# Side-chain changes in an antibody Fv directed at a thioesterase domain-containing protein

The target was a thioesterase domain-containing protein, modelled with this sequence: MTVMTAAAIEEFLDEVFPQRQGTIEGVDEMRATMSLAIEDEHLRPGSCVSGPTLMGLADVCLYVAILAQVGPEPMAVTTDLNCHFLRRARGDRDLIANARIVKLGRRLAVGEVQLFSAGEEAPVALVTATYALPDGD

The starting Fv, numbered sequentially along each chain, was: VH: QVQLVQSGAEVKKPGASVKVSCKASGYTFRYNLMHWVRQAPGQGLEWMGRILPYLGIKKYAPRLQDRVTMTRDTSTSTVYMELSSLRSEDTAVYYCARDGDIDDYGIAYWGQGTTVTVSS VL: DVVMTQSPLSLPVTLGQPASISCKSSQSLEFRRGRYLLNWFQQRPGQSPRRLIYEASKRDSGVPDRFSGSGSGTDFTLKISRVEAEDVGVYYCMQVGKNQDTFGQGTRLEIK

Predicted starting complex, target first:
Amino acid sequence: MTVMTAAAIEEFLDEVFPQRQGTIEGVDEMRATMSLAIEDEHLRPGSCVSGPTLMGLADVCLYVAILAQVGPEPMAVTTDLNCHFLRRARGDRDLIANARIVKLGRRLAVGEVQLFSAGEEAPVALVTATYALPDGD
Amino acid sequence: QVQLVQSGAEVKKPGASVKVSCKASGYTFRYNLMHWVRQAPGQGLEWMGRILPYLGIKKYAPRLQDRVTMTRDTSTSTVYMELSSLRSEDTAVYYCARDGDIDDYGIAYWGQGTTVTVSS
Amino acid sequence: DVVMTQSPLSLPVTLGQPASISCKSSQSLEFRRGRYLLNWFQQRPGQSPRRLIYEASKRDSGVPDRFSGSGSGTDFTLKISRVEAEDVGVYYCMQVGKNQDTFGQGTRLEIK
Repeated sequence: MTVMTAAAIEEFLDEVFPQRQGTIEGVDEMRATMSLAIEDEHLRPGSCVSGPTLMGLADVCLYVAILAQVGPEPMAVTTDLNCHFLRRARGDRDLIANARIVKLGRRLAVGEVQLFSAGEEAPVALVTATYALPDGD
Repeated sequence: QVQLVQSGAEVKKPGASVKVSCKASGYTFRYNLMHWVRQAPGQGLEWMGRILPYLGIKKYAPRLQDRVTMTRDTSTSTVYMELSSLRSEDTAVYYCARDGDIDDYGIAYWGQGTTVTVSS
Repeated sequence: DVVMTQSPLSLPVTLGQPASISCKSSQSLEFRRGRYLLNWFQQRPGQSPRRLIYEASKRDSGVPDRFSGSGSGTDFTLKISRVEAEDVGVYYCMQVGKNQDTFGQGTRLEIK
């Protein structure tokens, strides 16, 4: 059950994480989708989207999915992130991230994120990550 | 279902302040944006600001930012709008309104309105 | 600041005929490719506003299908395919911004 709207998440992140990139396309139970319009700063030599850009969007997207489930948590931190780069990420279209929370516990949230070049069905990267949630007792 | 119930009509003199309340039910109060919008007699709608109750994160319309204060009481699920240094042109109906559902950017649910009359 | 301009400000219409209301913004309302954060509201006499359209073209729940929204960039339109007596009221567009929301001036729809 989601408890925080996309608009409220954007407002929260503007306050606590204003330097983040990407736009929330949607949130749902245990899921989030984000997009990023690709600019020159996101590219590596060869005009493909860089690994740091892919990992950065994936990280934020999973965080958004978590916020939608638990409400604002400014002290949640990524403790582990693994990325498998599967295909070249096209620099001439938006980057899309789809996050799914696999396990949501009191202290840890574990999820996976698939990354796509907009309009393509095969993912360009697969990410798994863990967030530590602060004790809310 | 979302319900927004506002406090009753008020009559004030110029220079005074008014505090209008909006009691919310039917959703998670702390985690959803609440807006305030006013409408002077015979005039259009004017956005005044919004608040995210969780941390009291607020944004105000620039024209009003020096006179408006929005607060909340999470224990009663109530948002307040206070407008100070009232003038006759502040005579209006004041609405609270909640943002849309999960993926919906905008204003979807409106209170019944509170008439504030400023007269000398 | 984004300025929203509606036209016409007064719109007399014959029952059963179509109506069209224009809303223009001073800046593009594109949130991302293909999505425009533009709402339309109806306010019947003596009532609170009611939302009709969000994201320029998506009809809100319970809104009759004779209402439709369209547009892109800076130019948006609300259409009523066949005006009914209950459609009398004032119609507002609103842009959703990061720092503030902005309404148009309103369009008063009346039956001739």

All structures and binding outcomes described here were estimated by computation, and none has been measured.

## Light R35Y

The light R35Y variant was predicted to be less able to bind the target than the starting design, which remained the baseline. The change replaced a positive charge in CDR-L1 with an aromatic ring. Neither Fv could be placed reliably on the target, so no contact explained the decline.

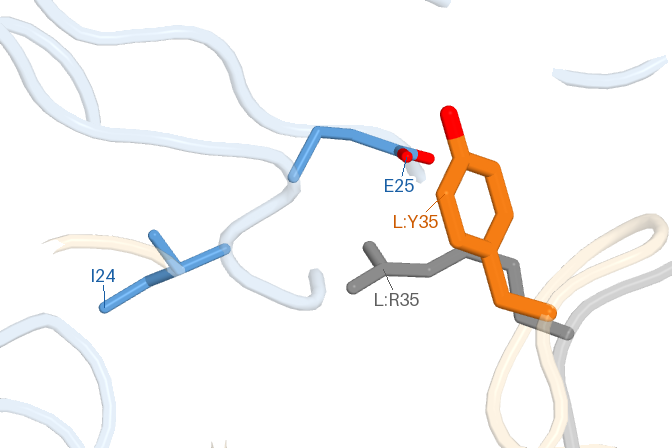
Light R35Y is shown with target I24 and E25, with the old side chain in gray, the new one in orange and target residues in blue. The close-ups each come from a single predicted structure, whose polar contacts are dashed; the text counts only contacts that most of the models share.

## Heavy N32Y + light F31Y

The computed effect of heavy N32Y + light F31Y was to lower affinity, and the pair was set aside. With these tyrosines in CDR-H1 and CDR-L1, the binding mode remained uncertain, and the loss could not be assigned to either change.

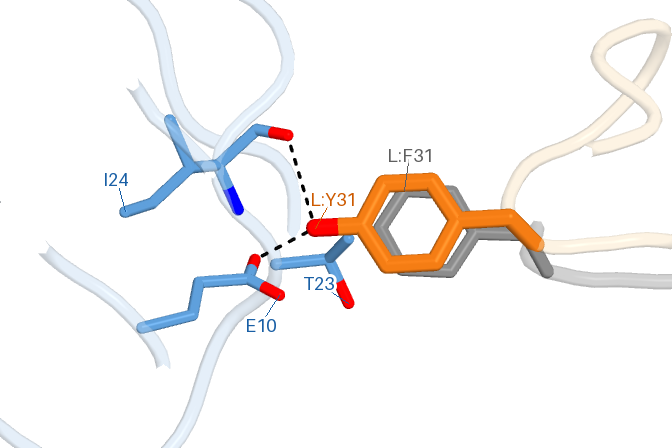
Light F31Y is shown with target E10, T23 and I24.

## Heavy D99L

With heavy D99L, the binder was expected to bind less tightly. Exchanging this CDR-H3 carboxylate for a hydrophobic side chain gave no dependable complex to interpret, and the baseline stood.

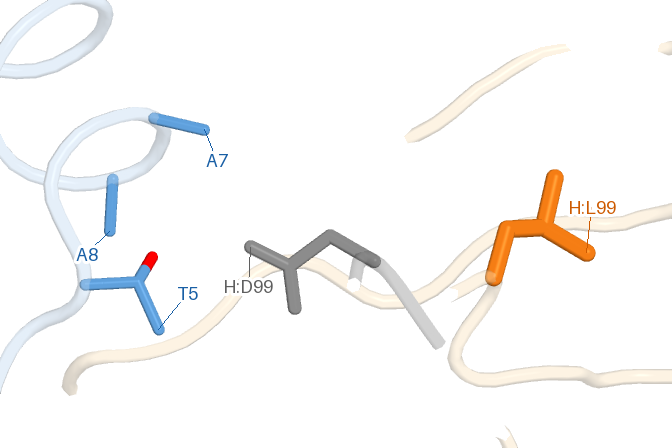
Heavy D99L is shown with target T5, A7 and A8.

## Heavy D103N

Heavy D103N was predicted to leave the binder far better able to bind the target, and this candidate became the baseline. The Fv now took a well-defined position, in which heavy N103 of CDR-H3 lay against target G26 and V27 and hydrogen-bonded to the backbone of V27. Aspartate and asparagine are almost the same size, but the amide is neutral and can donate a hydrogen bond. It probably suited a close approach to the target's main chain that would be costly for a charged carboxylate.

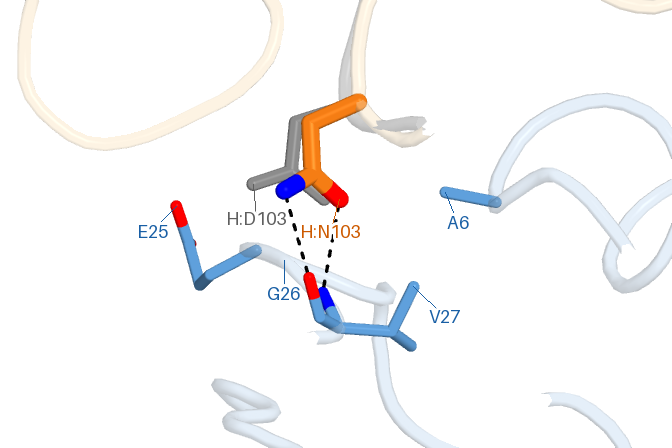
Heavy D103N is shown with target A6, E25, G26 and V27.

## Heavy L33H + Y54I

Heavy L33H + Y54I left modelled affinity about the same and was not carried forward. In CDR-H1, heavy H33 kept the leucine's contacts with target A7, A8 and E11 and added a hydrogen bond to E11. In CDR-H2, heavy I54 still met target P72 but lost the tyrosine's contact with target F12. Neighbouring contacts also shifted, with heavy L55 taking over from heavy L52 and I57 against target F12. Gains and losses may have cancelled, although neither change was examined alone.

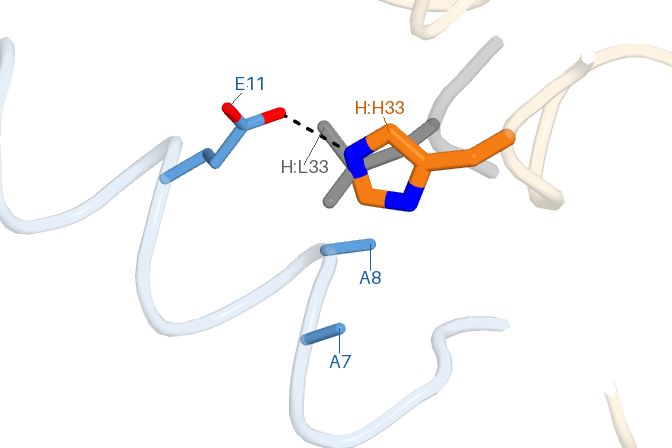
Heavy L33H is shown with target A7, A8 and E11.

## Heavy I102G

With heavy I102G, the binder was expected to bind about as tightly, and the baseline was retained. Glycine gave up the isoleucine's packing against target T2, T5 and V27, and a salt bridge between light R35 and target E25 also disappeared. The main-chain hydrogen bond to target A6 survived, which suggested that this CDR-H3 position had contributed more through its backbone than through hydrophobic bulk.

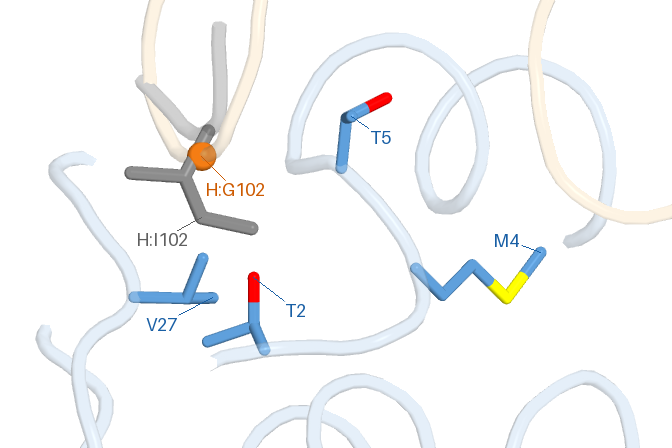
Heavy I102G is shown with target T2, M4, T5 and V27.

## Heavy Y105R

The heavy Y105R variant was predicted to be better able to bind the target and became the new baseline. The CDR-H3 tyrosine had rested on target A6, A7 and E10 while hydrogen-bonding to the backbone of target I24. Arginine preserved that bond and formed a salt bridge with target E10. Charge pairing at this acidic helix apparently outweighed the loss of both the ring's packing and a contact between heavy I102 and target T5.

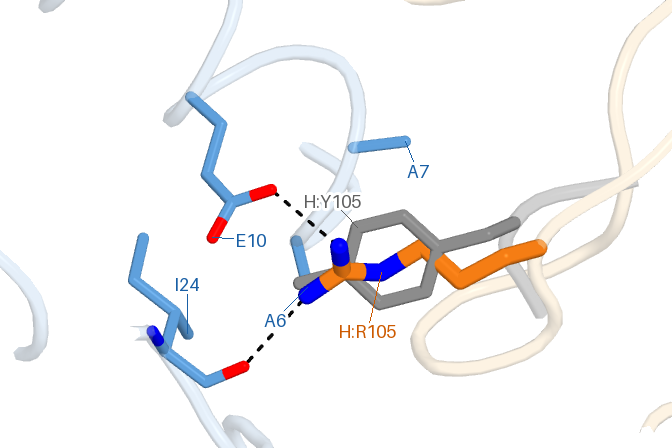
Heavy Y105R is shown with target A6, A7, E10 and I24.

## Heavy K59V

Heavy K59V lowered computed affinity, so the lysine was kept. From CDR-H2, it had lain along target E11 and formed salt bridges with target E11 and D14, whereas valine only grazed E11. The short, neutral side chain presumably lacked both the reach and the charge for this acidic patch.

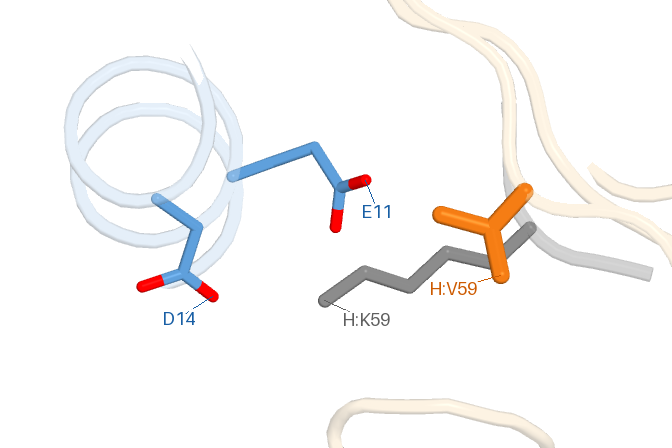
Heavy K59V is shown with target E11 and D14.

## Heavy N103L

With heavy N103L, the binder was expected to bind far less tightly, and the baseline stood. The asparagine had fitted against target G26 and V27, but the leucine variant could not be positioned with confidence. Leucine has similar bulk and no polar group, which pointed to the hydrogen bond with the target backbone as the likely requirement.

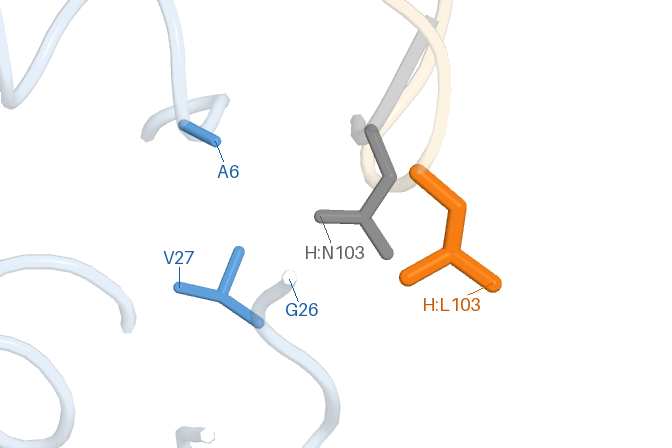
Heavy N103L is shown with target A6, G26 and V27.

## Heavy Y31D

Heavy Y31D was predicted to leave the binder about as able to bind as before and was not adopted. The CDR-H1 tyrosine had covered target V3, M4, G71 and P72. Aspartate reached only M4 and P72 of these, while heavy Y54 gained a contact with target P74. Either the ring's wider coverage added little, or the new contact made up for it.

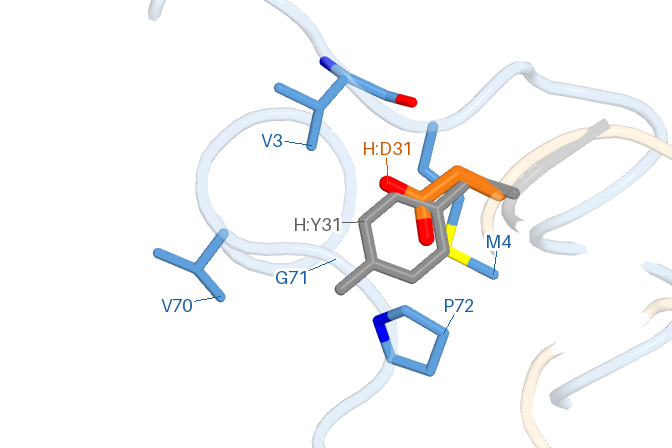
Heavy Y31D is shown with target V3, M4, V70, G71 and P72.

## Heavy I102G in the heavy R105 background

On the baseline that now carried heavy R105, heavy I102G kept modelled affinity roughly unchanged, and isoleucine stayed. Packing against target T2 and V27 was lost, while the main-chain bond to target A6 persisted. This agreed with the earlier inference that the isoleucine side chain contributed little.

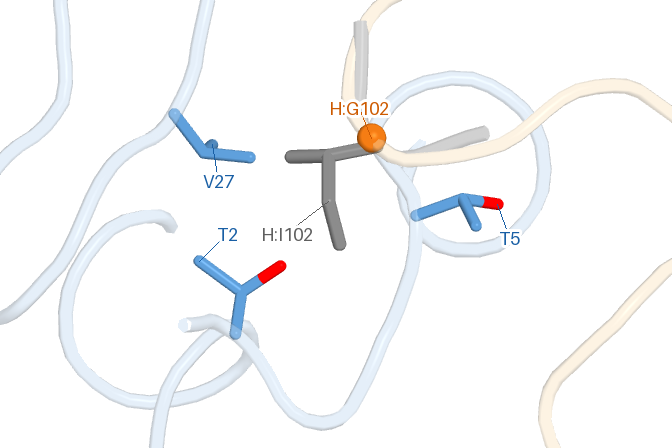
Heavy I102G is shown with target T2, T5 and V27.

## Heavy R105K

With heavy R105K, the binder was expected to bind less tightly, and arginine was retained. Lysine made the same salt bridge with target E10 and the same hydrogen bond to the backbone of target I24, so the contacts did not explain the difference. Arginine's broad guanidinium group may serve both partners with better geometry than a single amino group can.

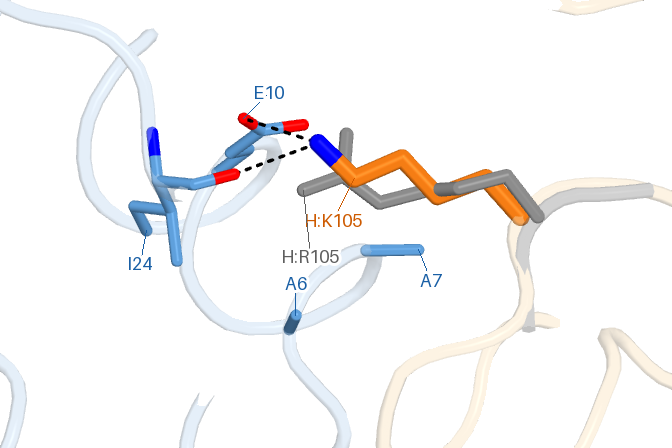
Heavy R105K is shown with target A6, A7, E10 and I24.

## Heavy Y54F + N103Y

The heavy Y54F + N103Y variant was predicted to be far less able to bind the target and was dropped. In the baseline, heavy Y54 had touched target F12 and P72, and heavy N103 had bonded to target V27, but this candidate yielded no reliable complex. A bulky ring replacing the small amide seemed the likelier cause, given the leucine result, although its effect could not be separated from the loss of the hydroxyl at heavy position 54.

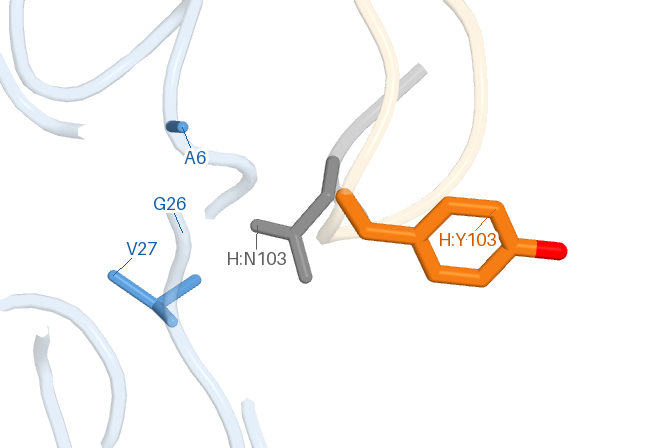
Heavy N103Y is shown with target A6, G26 and V27.

## Light R33E

Light R33E had little effect on computed affinity and was not kept. The CDR-L1 arginine had only brushed target D94 and A118, and glutamate made no persistent contact. Tolerance of a full charge reversal suggested that the position was peripheral in this baseline.

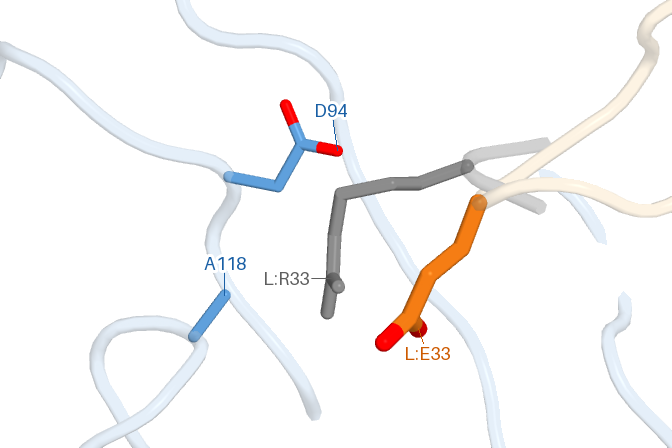
Light R33E is shown with target D94 and A118.

## Heavy N103G

With heavy N103G, the binder was expected to bind far less tightly, so asparagine remained. Glycine merely skimmed target E25, G26 and V27, and the hydrogen bond to V27 was gone. Heavy I102 also lost its main-chain bond to target A6, and heavy I57 its contact with target F12. A new bond from heavy N32 to the backbone of target V3 evidently did not compensate. The asparagine may therefore have held the adjoining loop in place as well as making its own contact.

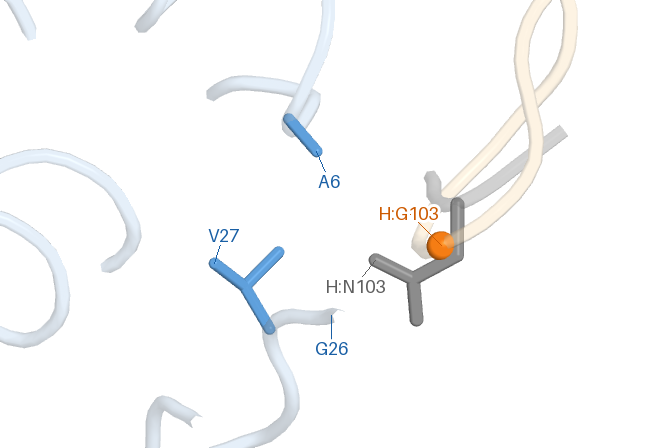
Heavy N103G is shown with target A6, G26 and V27.

## Heavy R105Y + light F31D

Heavy R105Y + light F31D was predicted to leave the binder less able to bind, and the baseline was unchanged. Tyrosine again packed against target A6, A7 and E10, but it made a hydrogen bond to E10 in place of the salt bridge, and the bond to target I24 was lost. Light D31 gave up the phenylalanine's contact with target T23. At target E25, light R33 replaced light R32 as the salt-bridge partner, and light R35 lost its bond to the backbone. The decline agreed with the earlier preference for heavy R105, leaving the share due to light F31D unknown.

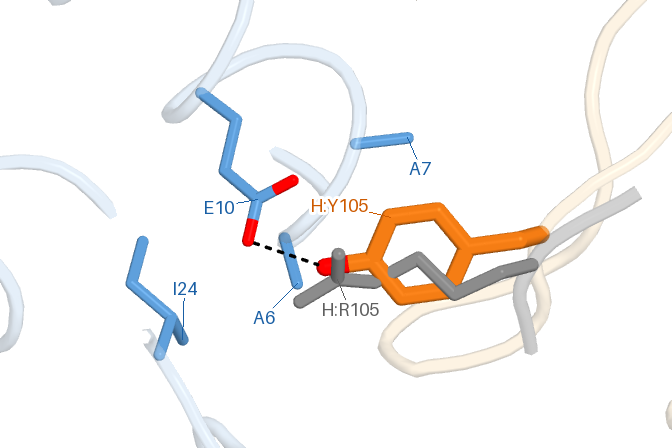
Heavy R105Y is shown with target A6, A7, E10 and I24.

## Heavy N32Y + I102E

The computed effect of heavy N32Y + I102E was to raise affinity, and both changes entered the baseline. Heavy Y32 packed against target T5, which the asparagine had scarcely reached. Heavy E102 kept the main-chain bond to target A6 and traded the isoleucine's packing for contact with target M1 and hydrogen bonds to the side chain and backbone of target T2. Elsewhere, light R32 met target T23, and heavy I57 left target F12. The new interactions apparently outweighed any repulsion between the glutamate and nearby target D28, but neither change could be credited alone.

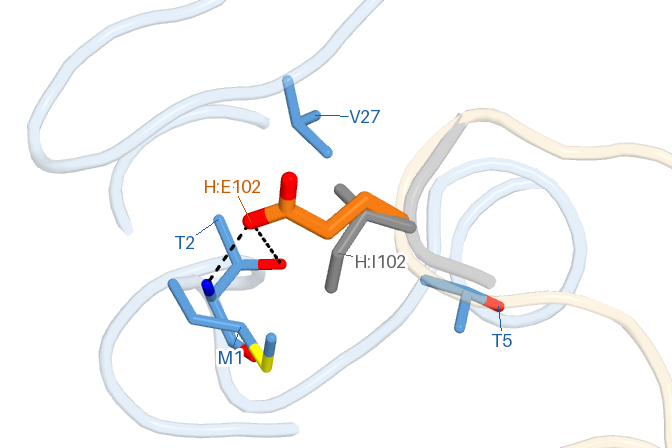
Heavy I102E is shown with target M1, T2, T5 and V27.

## Heavy N32Y + I102E + D103N + Y105R in combination

The best design of the series carried these four heavy-chain changes with an unaltered light chain. It had a confidently modelled interface and was predicted to bind far better than the starting Fv.

Its sequence was: VH: QVQLVQSGAEVKKPGASVKVSCKASGYTFRYYLMHWVRQAPGQGLEWMGRILPYLGIKKYAPRLQDRVTMTRDTSTSTVYMELSSLRSEDTAVYYCARDGDENDRGIAYWGQGTTVTVSS VL: DVVMTQSPLSLPVTLGQPASISCKSSQSLEFRRGRYLLNWFQQRPGQSPRRLIYEASKRDSGVPDRFSGSGSGTDFTLKISRVEAEDVGVYYCMQVGKNQDTFGQGTRLEIK

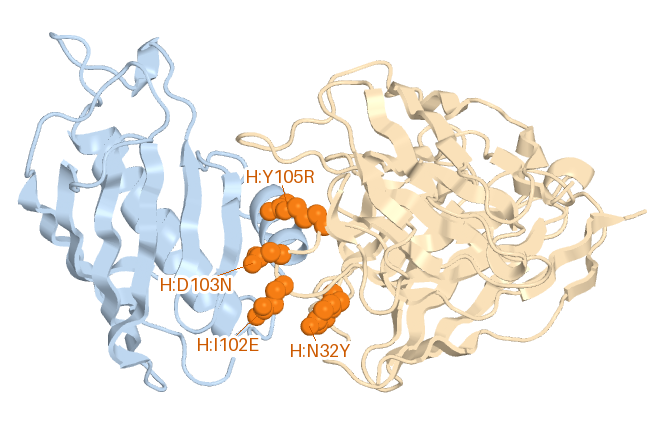
The whole complex is shown with the target in pale blue, the binder in pale orange and the side chains that differ from the start as orange spheres.

The predictions favored a binder that hydrogen-bonded to the target's exposed backbone and met its acidic residues with positive charge. Heavy position 103 was the most demanding, calling for asparagine against target G26 and V27. Arginine was preferred at heavy 105, linking target E10 and I24, and lysine at heavy 59, pairing with target E11 and D14. Tyrosine at heavy 32 and glutamate at heavy 102 were favored as a pair along the target's N-terminal segment. Salt bridges from heavy R50 to target E11, the CDR-L1 arginines to target E25, and light K98 to target D14 extended the charge pattern in the final model, although their individual worth was not established.

Bulk at heavy 31 and 102 and the charge at light 33 appeared to matter little where tested. The changes to avoid, according to the predictions, were aspartate, leucine, glycine and probably tyrosine at heavy 103, tyrosine or even lysine at heavy 105, and a short hydrophobic residue such as valine at heavy 59.